Recognition of a loop-rich surface on PurQ by a helical minibinder

A surface made largely of loops poses a mixed chemical problem. Its nonpolar side chains lie among charged groups and exposed backbone, and a partner that covers the former risks stripping water from the latter without compensation. The site considered here, on the phosphoribosylformylglycinamidine synthase subunit PurQ, is of this kind. All structures and outcomes below are computational predictions, and none is measured.

Target sequence: MKFAVLVFPGSNCDRDMFNAAIKSGVEAEYVDYRETSLSGFDGVLIPGGFSFGDYLRSGAMASVAPIISEVKRLAAEGKPVLGVCNGFQILTEIGLLPGALLHNDSHLFISRNEELEIVNNQTAFTNLYEQGEKVIYPVAHGEGHYYCTDEIYQQLKANNQIILKYVNNPNGSYDDIAGIVNEKGNVCGMMPHPERALETLLGTDSGVKLFEAMVKSWREQHV

Starting binder, 63 residues: QEYDFTKEEDLELLDLQFEAQQRFEALVDEKYGGNPTEEEEEALYERLQEILIEVIREFVRRR

Modelled complex:
Amino acid sequence: MKFAVLVFPGSNCDRDMFNAAIKSGVEAEYVDYRETSLSGFDGVLIPGGFSFGDYLRSGAMASVAPIISEVKRLAAEGKPVLGVCNGFQILTEIGLLPGALLHNDSHLFISRNEELEIVNNQTAFTNLYEQGEKVIYPVAHGEGHYYCTDEIYQQLKANNQIILKYVNNPNGSYDDIAGIVNEKGNVCGMMPHPERALETLLGTDSGVKLFEAMVKSWREQHV
Amino acid sequence: QEYDFTKEEDLELLDLQFEAQQRFEALVDEKYGGNPTEEEEEALYERLQEILIEVIREFVRRR
Repeated sequence: MKFAVLVFPGSNCDRDMFNAAIKSGVEAEYVDYRETSLSGFDGVLIPGGFSFGDYLRSGAMASVAPIISEVKRLAAEGKPVLGVCNGFQILTEIGLLPGALLHNDSHLFISRNEELEIVNNQTAFTNLYEQGEKVIYPVAHGEGHYYCTDEIYQQLKANNQIILKYVNNPNGSYDDIAGIVNEKGNVCGMMPHPERALETLLGTDSGVKLFEAMVKSWREQHV
Repeated sequence: QEYDFTKEEDLELLDLQFEAQQRFEALVDEKYGGNPTEEEEEALYERLQEILIEVIREFVRRR
């Protein structure tokens, strides 16, 4: 199994994402936004980073990068795609996930550990967690307010696409949503950083099971 | 403040920011040997934000 870890300007979590993949026992390679092929990869990791507040359009700018057509191709083939923070923004901008990410209600950048609930443990990203399990992932964002229309929200609920919710909503996200999957369950977007939740000494290790679940799910499909 | 850039402008800005970040990271590696402390990393992160914002400001000034 081999993951592509995408590299964009302003991302500082590409190394964290790379290390998460390696710690889970799979190969990973960095693929910068200017490349035009993801041939030979079994999945895509779109790292989080930091938002530059109102001055930068990192998600929108990244969505026009040459590599994006290959991300869409792998997603359409059913390969796993994970977008964290800026990566979640990219996935909504390119139409692989519904909704949008807006400015935090406070209009302030937030950087802290947040308690979250696993509200659907039946996905390729969550199947090593218990239903209703409380986890701690760090957040670092200024545009973390997930928004969707009531119609989209009802579809997300009906299809069990909401996987992660904030226990204490820090940003105003609709119905406390912190993470979702697409209808097929192979594209996942979330604002909290599981790739920074790998060791208790660094604050939390709750994110380890997310990366292990992705690997387990892939291995089960490739028996 | 959001800017109303075209796709071509967004791509050009993306390339300019990438080049600026690569130059910044090379200077960081020279100064710290790739091993800054957590406090140094936070200050370097803030400095990078300032550089990438200035890339946007310069881009706007050229129009």

In the starting model, the binder's first helix lies across target Pro9, Tyr33, Met61 and Val64, while its second meets target Phe50 and Phe52. Each variant is made from, and compared with, the best design so far, called the incumbent.

1. Gln17→Met + Gln22→Leu is disfavored by the calculation. In the first helix of the incumbent, Gln17 rests on target Pro9, whereas Gln22 has no lasting contact with the target. The variant cannot be placed reliably on the site, so contacts offer no explanation, and neither mutation can be blamed individually.

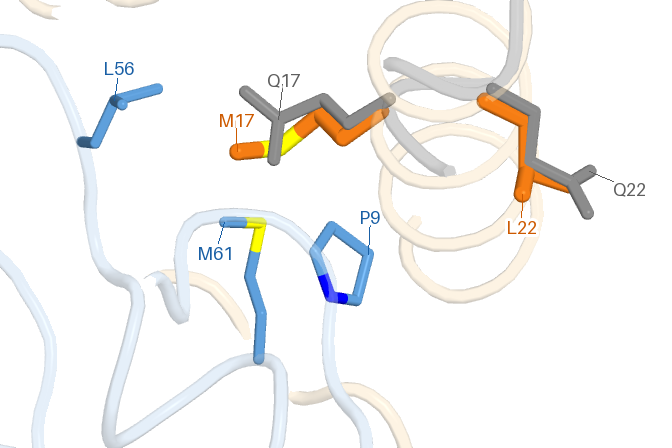
Gln17→Met + Gln22→Leu is overlaid on the incumbent's pose, with old side chains in gray, new ones in orange and target Pro9, Leu56 and Met61 in blue. Throughout, dashed lines are the polar contacts of just the one model drawn; the discussion ignores those that don't recur across predictions.

2. Leu11→Glu gives a poorer predicted binder. Leu11, in the binder's first helix, only grazes target Val64 and Pro66, yet with glutamate there the binding geometry becomes uncertain. A carboxylate may be costly beside these nonpolar residues, whose side chains cannot replace its hydrogen bonds to water.

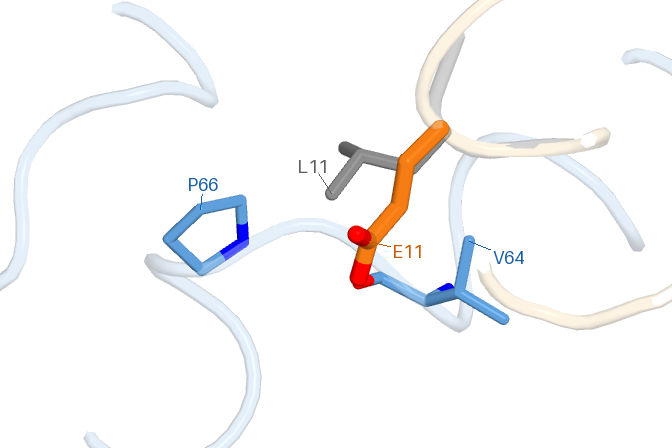
Leu11→Glu is superimposed on the incumbent's pose beside target Val64 and Pro66.

3. The calculation disfavors Gln17→Trp. The binder's glutamine lies against target Pro9, but no dependable arrangement emerges for the tryptophan variant. One possibility is that the broad, rigid indole needs more room than this position affords.

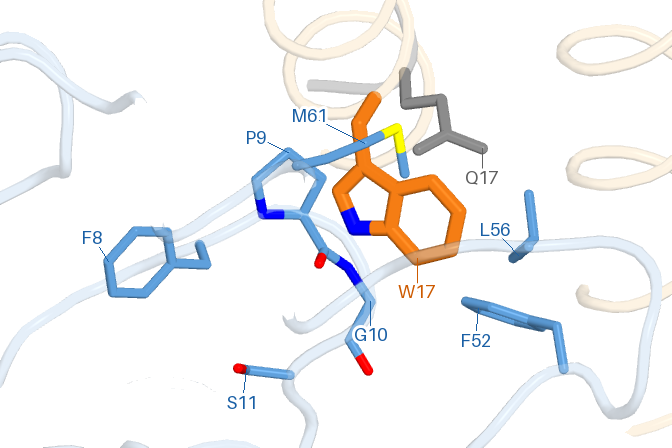
Gln17→Trp is laid onto the incumbent's pose near target Pro9, Gly10, Phe52 and Met61.

4. With Gln49→Val, the design is a poorer predicted binder. Gln49, in the binder's second helix, makes glancing contact with target Phe50 and Ser51, and the variant has no well-defined placement. Valine is shorter, lacks the amide and is less suited to a helix, any of which could matter.

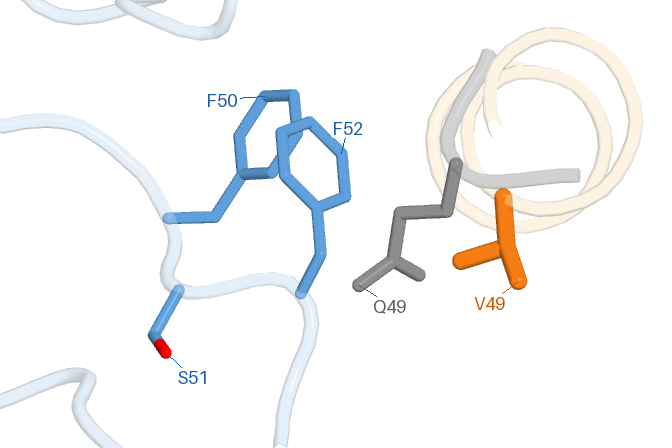
Gln49→Val is overlaid on the incumbent's pose with target Phe50, Ser51 and Phe52.

5. Gln1→Lys + Asp15→Ile is disfavored by the calculation. The binder's terminal Gln1 scarcely reaches target Asp54, whereas Asp15, in its first helix, hydrogen-bonds to target Tyr33. An isoleucine side chain cannot make that bond, which is a plausible cause, but the variant's position is uncertain and the two mutations are not separated.

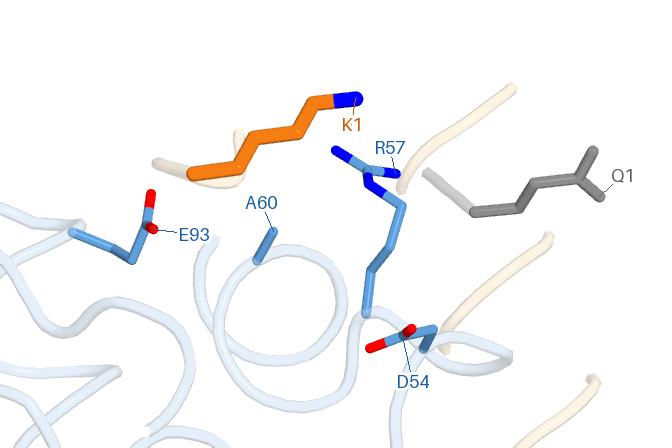
Gln1→Lys is superimposed on the incumbent's pose with target Asp54, Arg57, Ala60 and Glu93.

6. Gln49→Met yields a poorer predicted binder, and the starting design remains the incumbent. The model is too uncertain to say what replaces the glutamine's light contact with target Phe50 and Ser51. Since methionine has similar reach and suits helices, the missing amide is the simplest explanation common to this variant and the valine one.

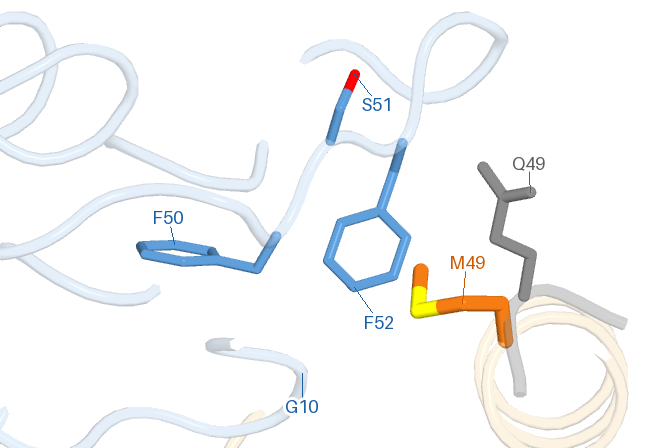
Gln49→Met is shown with target Gly10, Phe50, Ser51 and Phe52.

7. Glu2→Arg is favored by the calculation and enters the incumbent. In the binder's N-terminal loop, the glutamate has no steady partner, whereas arginine lies against target Asp54 and forms a salt bridge with it. Binder Tyr3, Leu13 and Ile56 gain contacts with target Tyr55, Leu56 and Phe52, respectively, although binder Asp10 loses its salt bridge to target Arg57. Reversing the charge near an acidic residue probably helps the binder settle against this target loop.

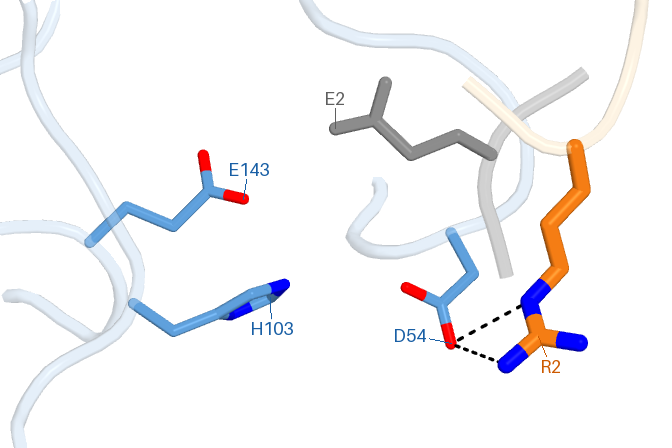
Glu2→Arg appears with target Asp54, His103 and Glu143.

8. Phe18→Trp gives a better predicted binder and is carried forward. From the binder's first helix, phenylalanine covers target Pro9, Asp32, Tyr33 and Arg34. Tryptophan keeps these neighbors and extends to target Val7 and Phe8, suggesting a patch broad enough to reward a larger ring. Meanwhile binder Arg2 trades its salt bridge with target Asp54 for one with target Glu143, and binder Tyr3 gains a backbone-to-backbone hydrogen bond with target Tyr55.

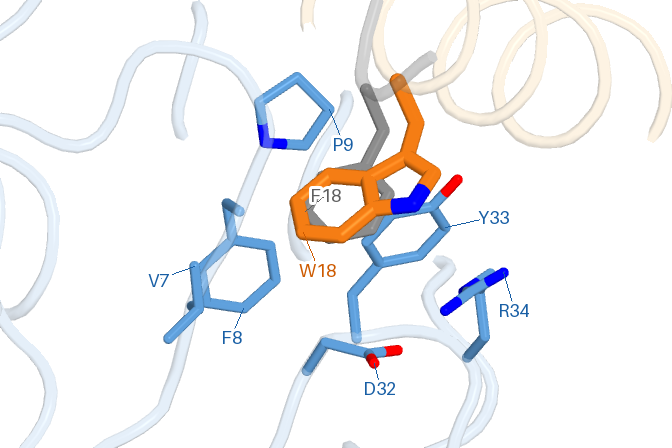
Phe18→Trp is drawn with target Val7, Phe8, Pro9, Asp32, Tyr33 and Arg34.

9. Arg2→Tyr is neither clearly favored nor disfavored by the calculation, so the incumbent keeps arginine. That residue touches target Asp54, Leu56 and Arg57, hydrogen-bonds to target His103 and the Asp54 backbone, and pairs with target Glu143. Tyrosine merely rests on target Arg57. The arginine's polar interactions may be offset by desolvation and by the nearby positive charge of Arg57. If so, the earlier gain at this position could owe much to removing glutamate.

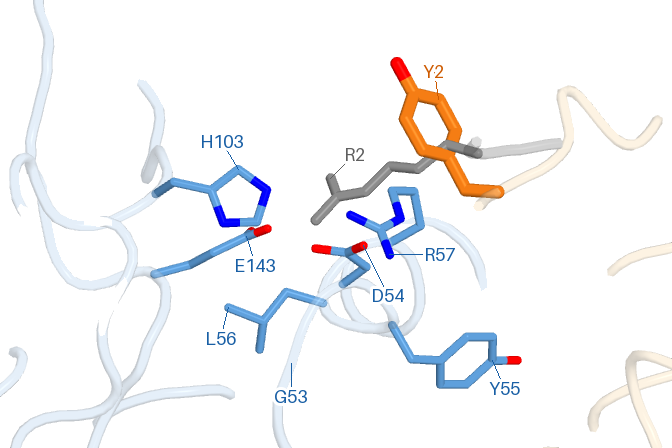
Arg2→Tyr is shown with target Asp54, Leu56, Arg57, His103 and Glu143.

10. The calculation favors Asp10→Leu, which joins the incumbent. At this position in the binder's first helix, both side chains lie against target Met61 and Val64. The aspartate has already lost its salt bridge, so leucine probably helps by replacing an unpaired charge with a hydrocarbon suited to these neighbors. Binder Leu11 also closes onto target Val64, while binder Arg2 gives up contacts with target Arg57 and His103.

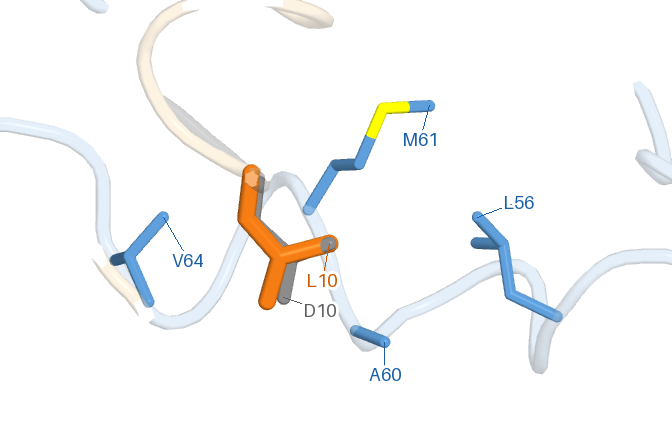
Asp10→Leu appears beside target Leu56, Ala60, Met61 and Val64.

11. Leu14→Met + Gln17→Met makes a better predicted binder, and both mutations are kept. In the first helix, binder Met14 retains the leucine's contacts with target Pro9, Tyr33, Met61 and Ala65 and adds Val64. Binder Met17 retains target Pro9, Phe52 and Met61 and adds Leu56. Binder Gln21 and Tyr45 also gain hydrogen bonds to the target backbone at Ser11 and Asn12, respectively. Flexible nonpolar chains plausibly conform well to this surface, though neither mutation can claim the credit alone. Met17 also occurs in disfavored variant 1, so the accompanying mutation or the background appears to matter.

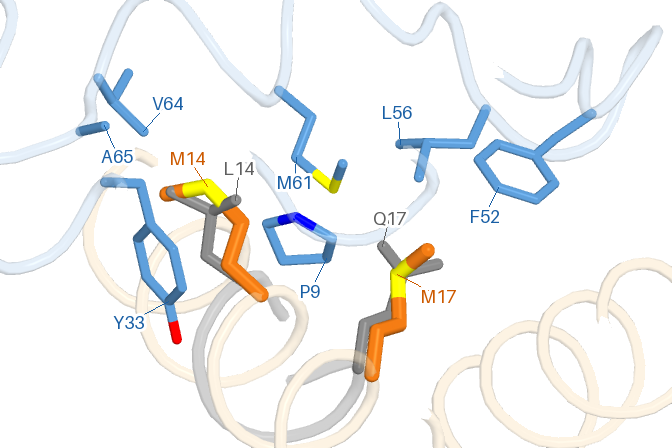
Leu14→Met + Gln17→Met is drawn with target Pro9, Tyr33, Phe52, Leu56, Met61, Val64 and Ala65.

12. Gln49→Val, made in the present incumbent, is disfavored by the calculation. The binder's glutamine now rests on target Phe50 and hydrogen-bonds to the backbone of target Ser51, whereas valine keeps only the Phe50 contact. The bonds just gained by binder Gln21 and Tyr45 also disappear, although Tyr45 finds other backbone partners. This supports the inference that position 49 benefits from its amide.

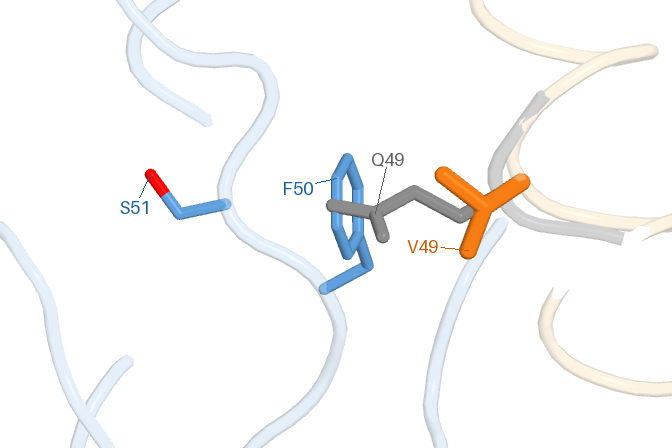
Gln49→Val is shown beside target Phe50 and Ser51.

13. A poorer predicted binder results from Leu48→Trp. In the binder's second helix, leucine meets target Phe50, and tryptophan reaches target Gly10 as well. However, binder Leu13 and Met17 both lose touch with target Leu56, and binder Gln21 loses its bond to target Ser11. The bulky ring seems to gain local contact at the expense of the wider fit.

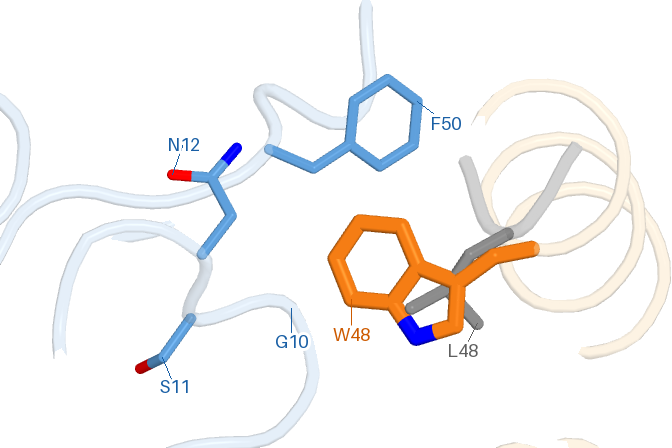
Leu48→Trp appears with target Gly10, Ser11, Asn12 and Phe50.

14. Leu52→Val is disfavored by the calculation. From the binder's second helix, leucine spans target Phe50 and Phe52, but valine reaches only Phe52. Binder Leu13 also parts from target Leu56, and binder Tyr45 loses its bond to target Asn12. Valine is apparently too short to bridge the rings.

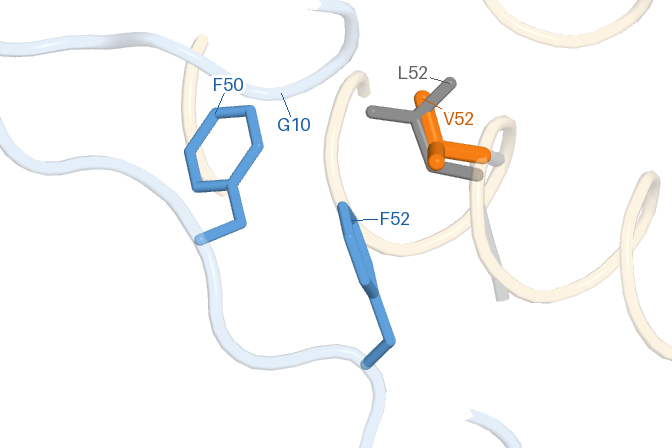
Leu52→Val is drawn with target Gly10, Phe50 and Phe52.

15. Met14→Tyr produces a poorer predicted binder. Relative to methionine, tyrosine gives up target Ala65 but reaches target Leu56 and Ala60 and hydrogen-bonds to the backbone of target Met61. Elsewhere, binder Leu10 loses its packing against Met61, as does binder Tyr45 against target Asn12. The rigid ring may crowd its neighbors, at a cost that the new bond does not repay.

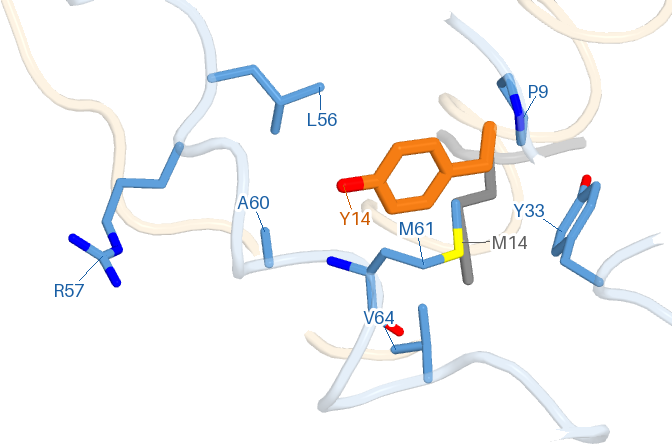
Met14→Tyr is shown with target Pro9, Tyr33, Leu56, Ala60, Met61 and Val64.

16. The calculation disfavors Phe5→Pro. In the binder's N-terminal loop, phenylalanine leans on target Leu56, whereas proline makes no persistent contact. Binder Tyr3 also leaves target Tyr55, which suggests that proline both removes useful nonpolar surface and alters the path of the loop.

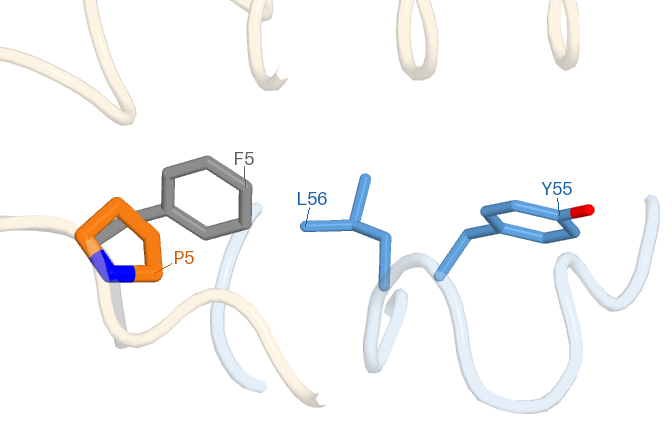
Phe5→Pro appears with target Tyr55 and Leu56.

17. Gln1→Arg + Leu13→Tyr gives a far poorer predicted binder. Either residue at binder position 1 only brushes target Asp54 and Tyr55. In the first helix, binder Tyr13 keeps the leucine's contact with target Leu56 and adds Met61, but binder Met17 loses Leu56, and the bonds to the target backbone at Ser11 and Asn12 vanish. Crowding by tyrosine is plausible, although the contacts hardly explain so large a decline, and the added charge may contribute.

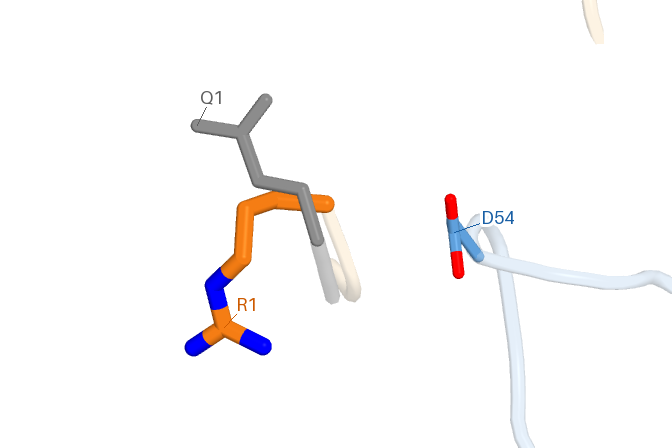
Gln1→Arg is drawn with target Asp54.

The best design overall is variant 11, a far better predicted binder than the start, with a confidently modelled interface. It carries Glu2→Arg + Asp10→Leu + Leu14→Met + Gln17→Met + Phe18→Trp.

Final binder: QRYDFTKEELLELMDLMWEAQQRFEALVDEKYGGNPTEEEEEALYERLQEILIEVIREFVRRR

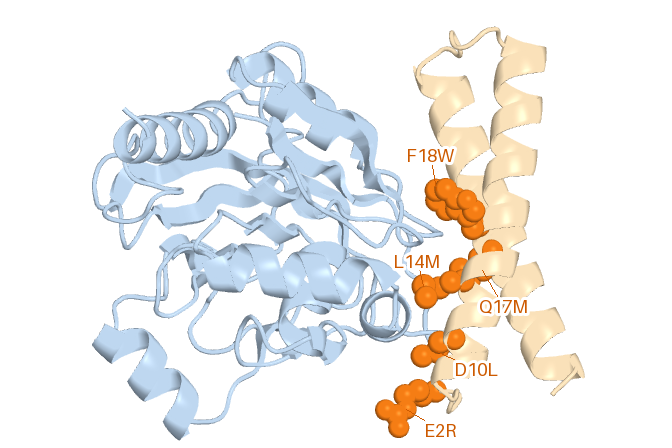
The whole final complex shows the target in pale blue, the binder in pale orange and the side chains that differ from the start as orange spheres.

Against this target, the predictions favor a first helix with a largely nonpolar face: leucine at binder position 10 against target Met61 and Val64, flexible methionines at 14 and 17 (favored as a pair) over target Pro9 and Met61, and a broad tryptophan at 18 reaching target Val7 and Phe8. On the second helix, they favor leucines at 48 and 52 against the aromatic patch of target Phe50 and Phe52. In the binder's loop, Tyr3 and Phe5 cover target Tyr55 and Leu56, while position 2 does about equally well with arginine or tyrosine. Binder Asp15, Gln21, Tyr45 and Gln49 supply modelled hydrogen bonds, mostly to target backbone, though only Gln49 is tested alone.

The predictions disfavor acidic residues at binder positions 2, 10 and 11, proline at 5, loss of the amide at 49 and shortening to valine at 52. They also disfavor large rings at 14, 17 and 48, and possibly at 13. Added bulk appears to help where it extends the packing while leaving the central contacts in place.